# Shaping a minibinder to a helical patch on a Bacillales protein

A lysine stands beside a patch of leucines and isoleucines on the target, a tetratrico peptide repeat group 5 domain-containing protein from Bacillales. Its side chain offers both a hydrocarbon stem to lean on and a positive tip to pair with.

Target sequence: MNTKSNFRERLNKAIALREDGRAKQDMAILKEARDLLLNMSKDHPDNAEINYQIGIAYDNSGLNNKAIPYYVKSIDQGLSGSDLQRCLFGLKACSAPLSIRIFACGGFST

Starting binder, 86 residues: QDRDRLYVVLEDLEFFLDLAEEFEDGGLWDDPDYAEIRRNLRRSLVVIRRYVRRELAAASSGSTSPFNLNDSEEIEERARRYAERL

Folding the sequences together gives this model.
Amino acid sequence: MNTKSNFRERLNKAIALREDGRAKQDMAILKEARDLLLNMSKDHPDNAEINYQIGIAYDNSGLNNKAIPYYVKSIDQGLSGSDLQRCLFGLKACSAPLSIRIFACGGFST
Amino acid sequence: QDRDRLYVVLEDLEFFLDLAEEFEDGGLWDDPDYAEIRRNLRRSLVVIRRYVRRELAAASSGSTSPFNLNDSEEIEERARRYAERL
Repeated sequence: MNTKSNFRERLNKAIALREDGRAKQDMAILKEARDLLLNMSKDHPDNAEINYQIGIAYDNSGLNNKAIPYYVKSIDQGLSGSDLQRCLFGLKACSAPLSIRIFACGGFST
Repeated sequence: QDRDRLYVVLEDLEFFLDLAEEFEDGGLWDDPDYAEIRRNLRRSLVVIRRYVRRELAAASSGSTSPFNLNDSEEIEERARRYAERL
């Protein structure tokens, strides 16, 4: 079985599906893309790009706390270039609401 | 530019340090309701600090650094303290 050519095709399909879910704001499509990426991460645990895409899929779904560890993992695994710049921005953006939650710890629902 | 990039990542590190200080000032370090948030803050601090250290080292070895290293060392010391406490 030629798994290397399958890898790039699977990743490209998952990315395209995530982008479609984001554009439509469709949580079911975003979950499907995330599940594909999570399955790929089991076969490629050291791949920074896959973990970065999982982070984006959680981020696109508004699941900030779940996105953060994947963004962090991708950086730790050597994400580089423009993907790293976007990842750093995403990590900060996912973390920015924490200040509001800490400040308002006695009154808000999430 | 390399200088602009270094400013951005140092600002990102400071952002997370400010969050950690808010966490400490709020008495939330040991609050179990905030454990996942604290863990994510720790992960973010560790990885951003490591990234900043790599960028500063690369700038120092490859050319004259475009950034004031004293400022980066003070930020790094703040980050080291929180990494040990988290």

All structures and changes in binding described here came from computation, not experiment. Each design made replacements in the template, meaning the best binder up to that point.

## The two binding helices

The first design combined D4→R and L19→R, and was predicted to bind far worse than the starting template. Both lay in the binder's first helix, where position 4 had no steady contact before or after. L19 had rested on target S95, L98 and S99, whereas the arginine met target F103 in a shifted pose, and binder E22 lost its hydrogen bond to target S99. A charge probably suited this partly greasy spot poorly, though the pair was not separated.

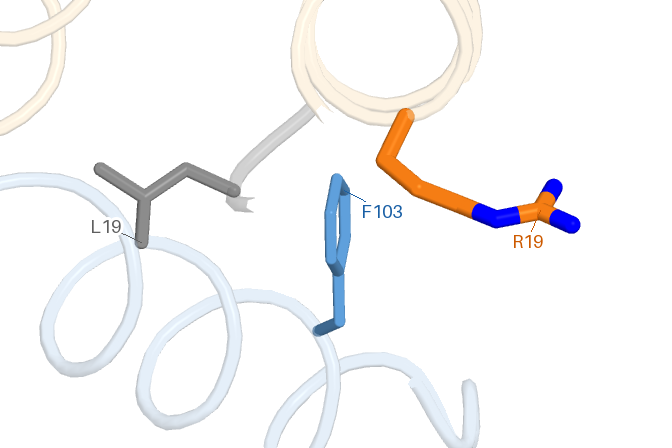
L19→R near target F103, with the old binder laid onto the new pose, the old side chain gray, the new one orange and target residues blue. In every panel, a dashed line is a polar contact in that particular model; the text follows the consensus of the predictions, so the two can differ.

R43→K with R54→A, in the second helix, scored far below the template. R43 had lain across target P69 and V72, but lysine kept only V72, and the pose moved. Position 54 had no steady contact in either form. Arginine's broad end may have covered the surface better, but either replacement could have been responsible.

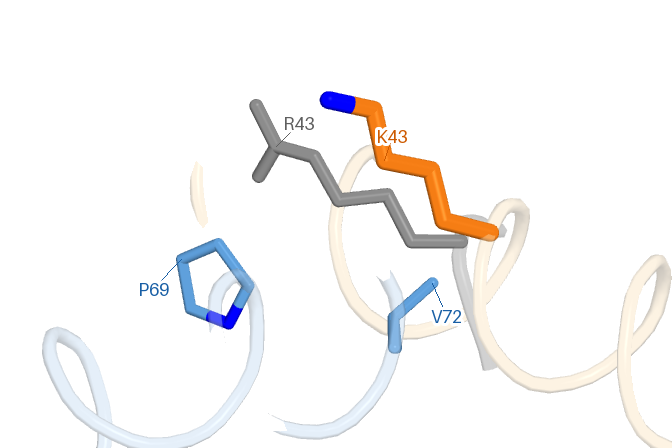
R43→K beside target P69 and V72.

I37→V left predicted binding about the same. Valine, one carbon smaller, still packed against target L98, so that carbon seemed dispensable. The template kept isoleucine.

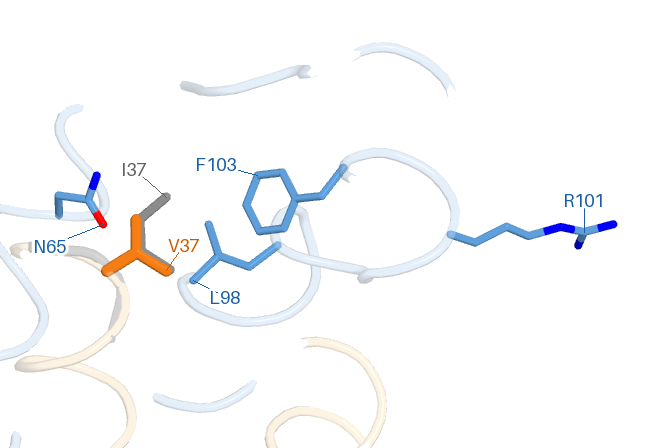
I37→V with target N65, L98, R101 and F103.

A design carrying F16→M and R50→V was predicted to bind far more weakly. The F16 ring had sat against target L91, K92 and S95, while R50 had formed a salt bridge with target D76. The variant could not be placed reliably on the target. Giving up a rigid ring and a charge pair together plausibly explained this, though their shares were unknown.

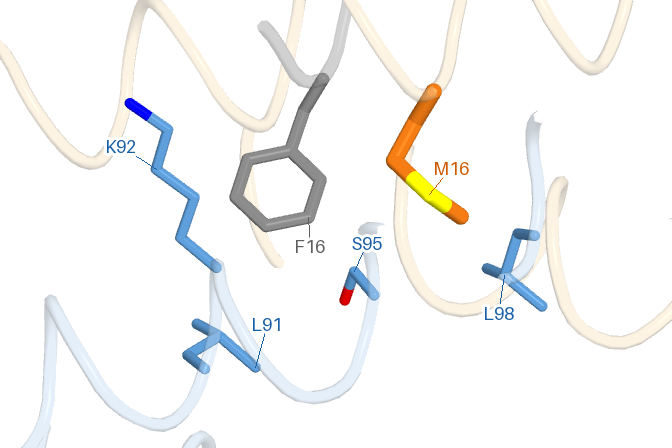
F16→M with target L91, K92, S95 and L98, the variant laid onto the earlier pose.

## Around target L84 and L88

D12→S together with I48→L was predicted to bind better. Serine traded a salt bridge with target K92 for simple packing against it, and position 48 moved from target L91 to a glancing contact with L88. Binder R5 and V8 also settled against target L84 and L88, respectively. A closer seating of the first helix may have outweighed the lost charge pair. Both replacements entered the template.

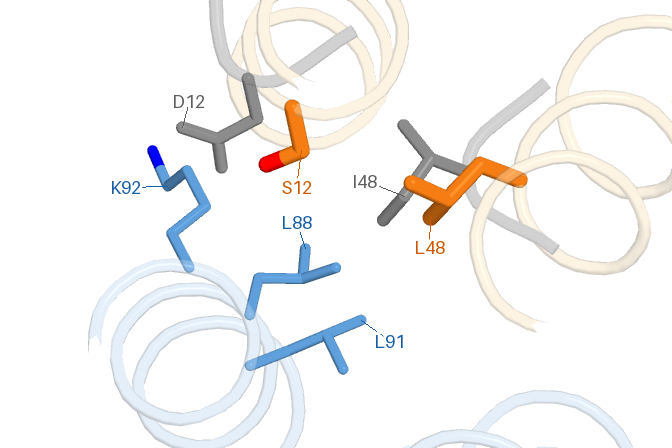
D12→S and I48→L with target L88, L91 and K92.

R5→D scored above that template and was also kept. Aspartate preserved the contact with target L84 and added a hydrogen bond to the backbone of target G81. Loops can leave backbone NH groups exposed, and a short carboxylate is well suited to accept such a bond.

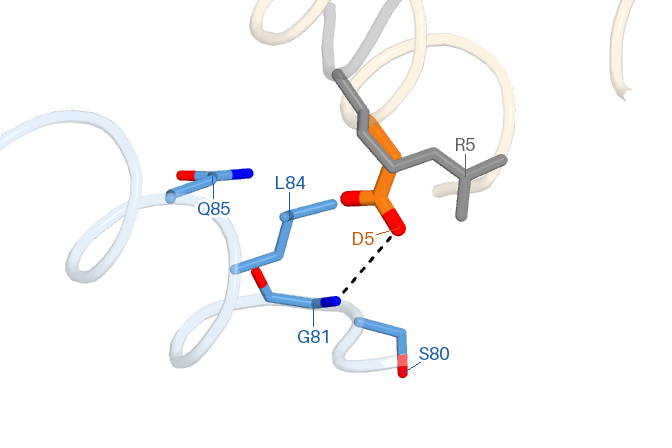
R5→D near target S80, G81, L84 and Q85.

With L48→E, the binder was predicted to bind far worse. Leucine had only grazed target I75 and L88, yet the glutamate variant had no dependable pose. Burying a charge among hydrocarbons is costly because it loses water without gaining a partner, which likely mattered here.

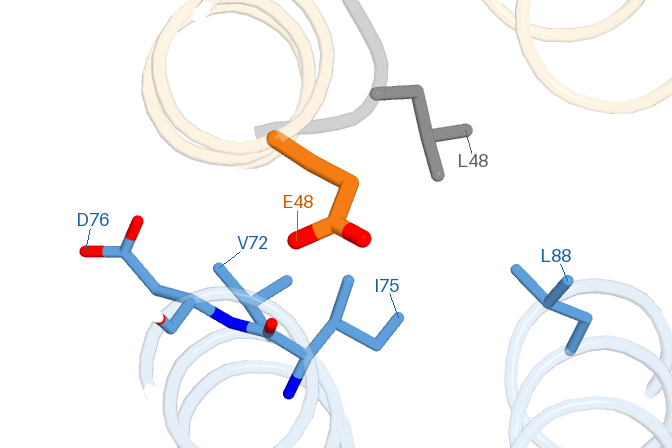
L48→E with target V72, I75, D76 and L88, the variant laid onto the earlier pose.

D4→R on its own scored about level with the template and was not adopted. Both side chains just brushed target Q85, so the reversed charge had little to act on, although binder Y51 lost contact with target L84.

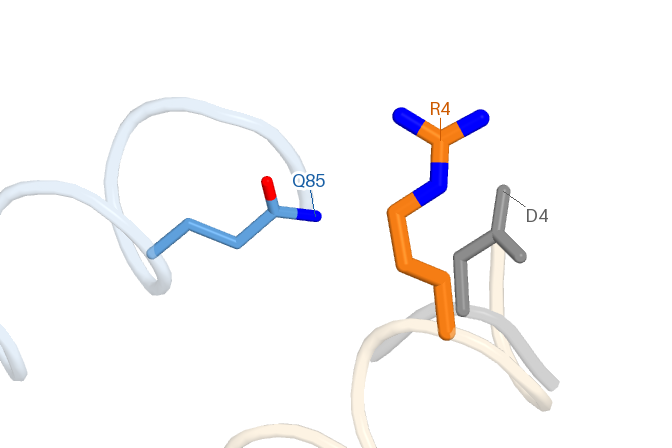
D4→R beside target Q85.

## The second helix over target I68 and V72

R43→M with D71→L was predicted to bind about as tightly as the template, which stayed unchanged. Methionine covered target P69 and V72 as arginine had, suggesting that this contact relied more on a long side chain than on charge. Position 71, in the third helix, made no steady contact either way.

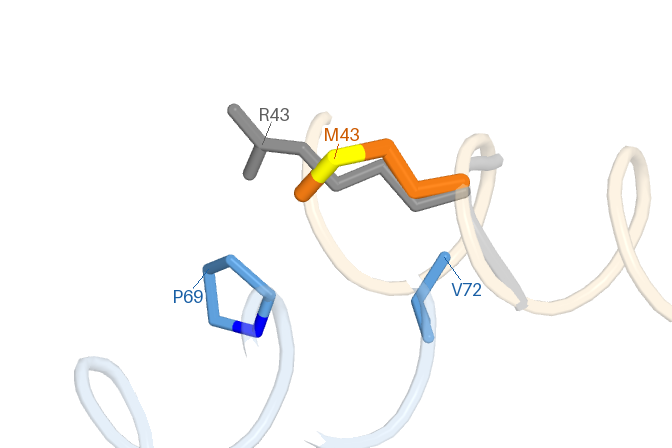
R43→M against target P69 and V72.

The design with S44→I and S72→A was predicted to bind more tightly and became the template. S44 had scarcely reached target I68, V72 and L91, whereas isoleucine packed against I68 and L91. Binder L48 also gained firmer contact with target I75 and L88, while F16 left target S95. Filling a hydrophobic gap was the likely benefit, since binder position 72 had no steady contact, but neither replacement was tested alone.

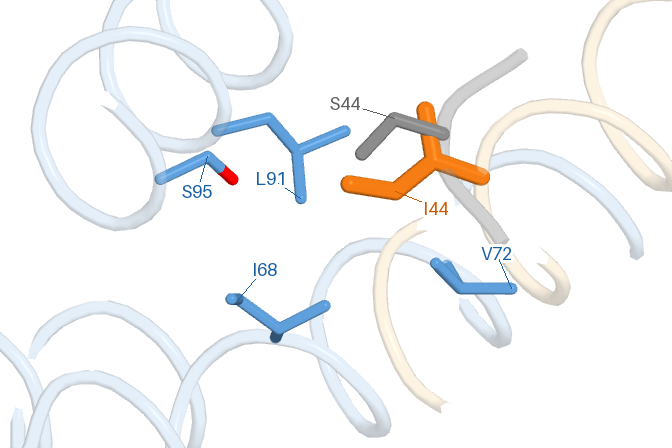
S44→I among target I68, V72, L91 and S95.

## The flanks near target N65 and K92

On this template, D4→R scored lower. Neither residue held a steady target contact, and binder L19 slid from target S95 to L98. The local contacts did not explain why a previously neutral replacement now carried a cost.

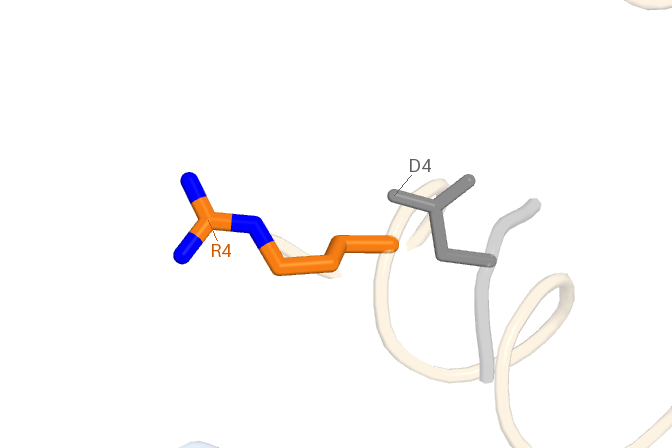
D4→R, with no target residue close enough to draw.

E36→Q, in the second helix, was predicted to bind worse. Glutamine touched target N65 just as glutamate had, while binder L19 lost target S95. The negative charge may have helped, though no salt bridge accounted for it.

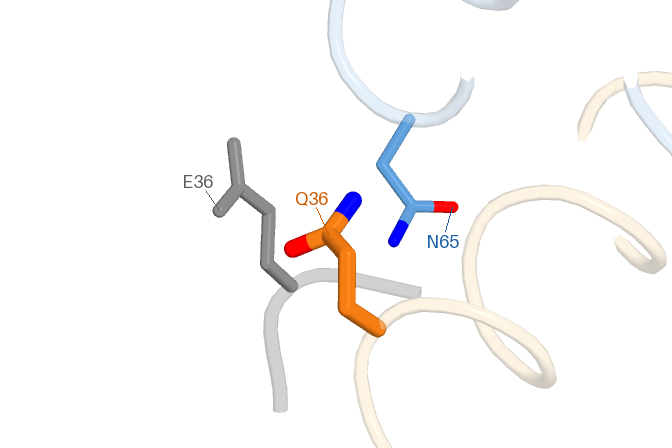
E36→Q beside target N65.

Pairing E11→G with R43→M gave a design predicted to bind more weakly. Glycine removed the template's salt bridge from E11 to target K92, while methionine retained target P69 and V72. Binder E36 gained a hydrogen bond to target N65, and L19 lost target S95. The missing bridge and glycine's tendency to loosen helices were plausible causes, although E11→G was not isolated.

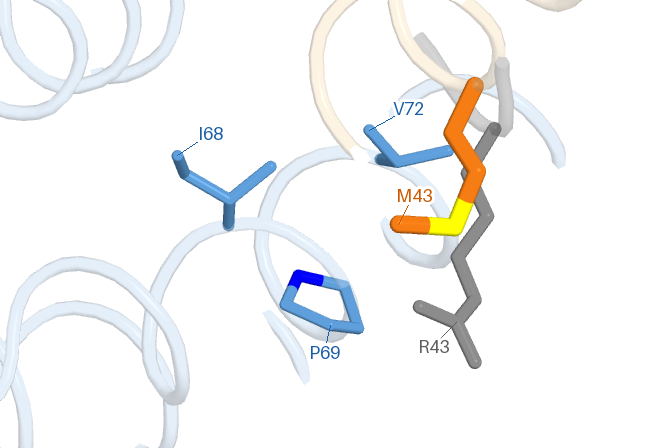
R43→M with target I68, P69 and V72.

S12→F scored below the template. Serine had by now come to rest on target L88, and the ring extended that contact to F89 and K92. However, binder V8 lost target L88, E11 lost its salt bridge, and L19 lost target S95. The bulky ring apparently made its contacts at its neighbors' expense.

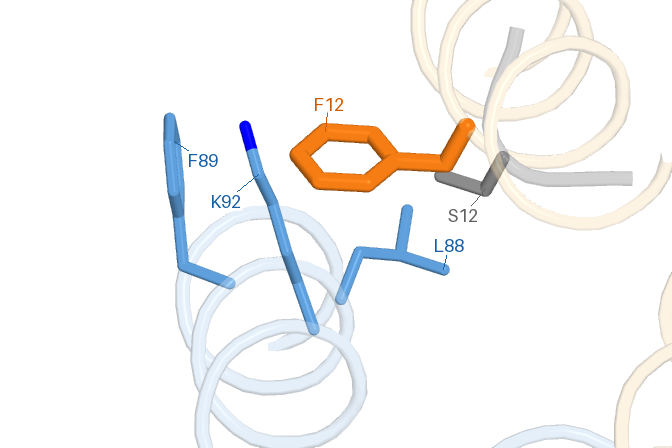
S12→F against target L88, F89 and K92.

L19→R combined with R43→M was predicted to bind worse. Position 19 exchanged target S95 and A96 for S99, while methionine again held target P69 and V72. Binder N40 lost its hydrogen bond to the backbone of target N65, though E36 gained a bond to that residue and R50 packed against target D76. As before, arginine seemed a poor substitute for L19, but it was never tried alone.

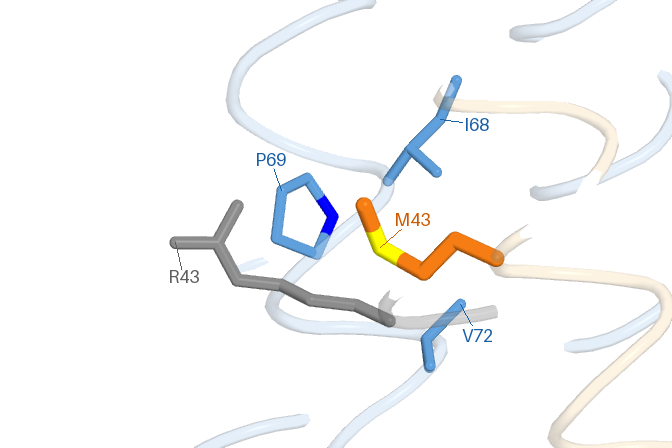
R43→M near target I68, P69 and V72.

For E36→R, the prediction was weaker binding. Arginine still touched target N65, but binder E11 lost its bridge to target K92 and L19 lost target S95. Those changes lay on the other helix, leaving no clear local explanation.

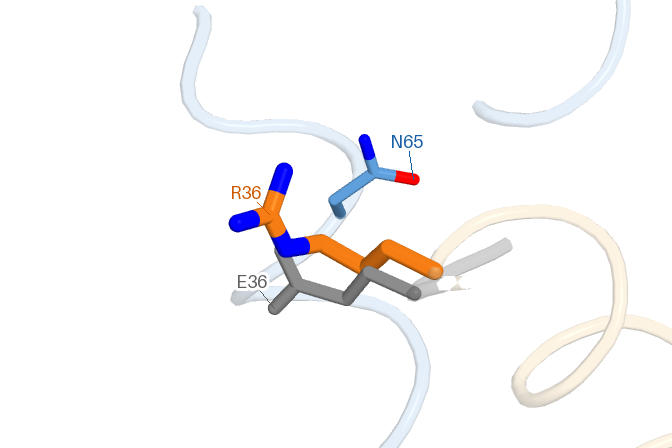
E36→R beside target N65.

E36→W with N40→Y scored far below the template. Tryptophan kept target N65 and reached L98. N40 had hydrogen-bonded to target N65, including its backbone, and packed against I68 and P69; tyrosine instead lay on target I68 and L91 and bonded to S95. Binder F16 regained target S95, but I44 lost target I68, L48 lost target L88, and the E11 bridge broke. The large rings probably crowded the hydrophobic center while giving up the bonds at its edge.

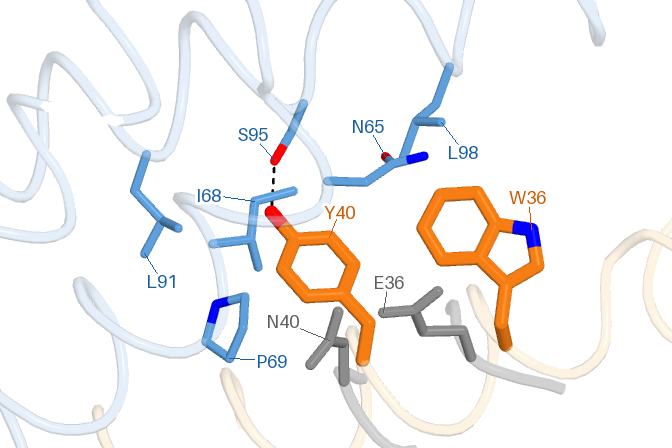
N40→Y and E36→W with target N65, I68, P69, L91, S95 and L98.

R43→M alongside N68→T was predicted to bind more weakly. Methionine preserved the packing on target P69 and V72, and binder loop position 68 had no steady contact in either form. Binder L19 lost target S95, but that recurred in many different designs and did little to explain this result.

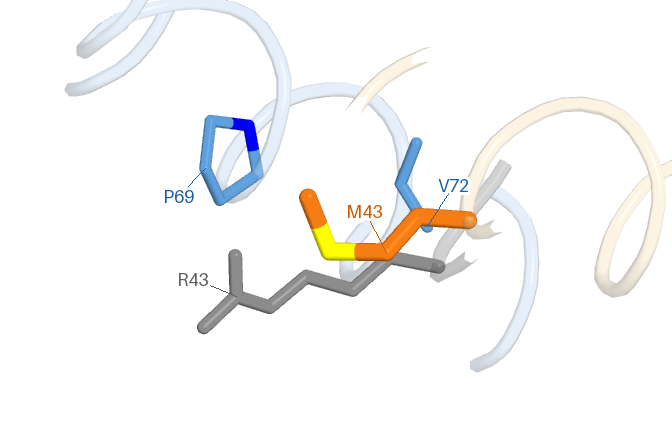
R43→M over target P69 and V72.

E36→Y was predicted to bind worse than the template. Tyrosine stayed against target N65, and binder F23 and Y34 reached target I100. Meanwhile binder N40 lost its hydrogen bonds to target N65, and E11 lost its salt bridge. The ring may have disturbed polar contacts worth more than the added packing.

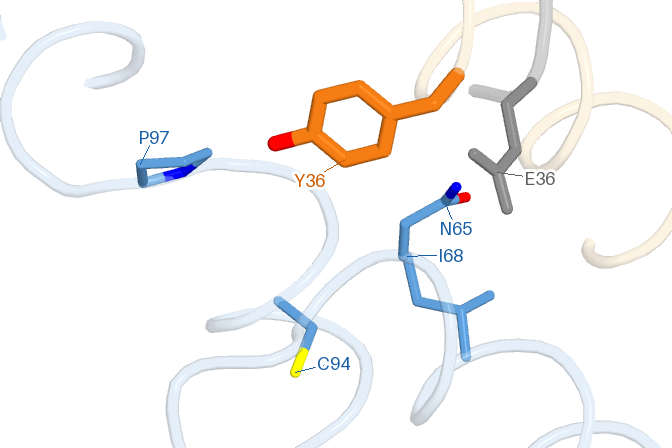
E36→Y with target N65, I68, C94 and P97.

## The whole interface

The best design carried R5→D, D12→S, S44→I, I48→L and S72→A. It was predicted to bind far better than the starting binder, with a confidently modelled interface.

Final binder: QDRDDLYVVLESLEFFLDLAEEFEDGGLWDDPDYAEIRRNLRRILVVLRRYVRRELAAASSGSTSPFNLNDAEEIEERARRYAERL

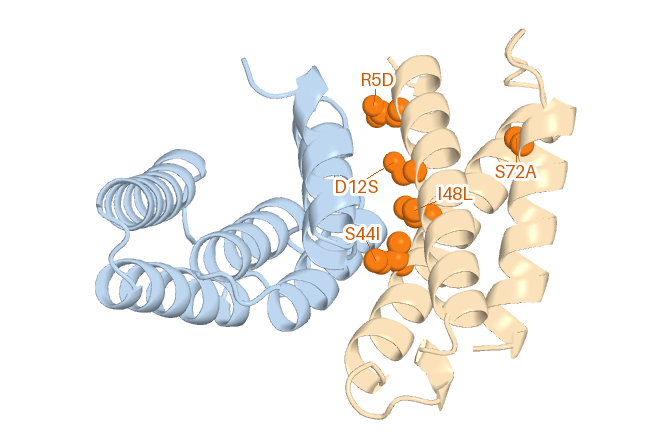
The final complex, with the target pale blue, the binder pale orange and side chains that differ from the start as orange spheres.

The predictions favored a hydrophobic center, with binder I44, V47 and L48 covering target I68, V72, I75, L88 and L91. Binder V8 and Y51 extended it to target L88 and L84, the rings of F15 and F16 lay along target K92, and L19 covered target S95 and A96. A small side chain suited binder position 12, and a long one suited position 43 over target P69 and V72.

At the rim, they favored well-placed polar partners: binder D5 for the backbone of target G81, N40 for target N65, E11 for target K92 and R50 for target D76. Glutamate at binder position 36 outscored every alternative tried, for reasons that remained unclear. They disfavored a charge at binder position 48, large rings at 12 and 36 and, less certainly, tyrosine at 40 and arginine at 19. New contacts did not pay off in the predictions when they displaced the packing and polar bonds already in place.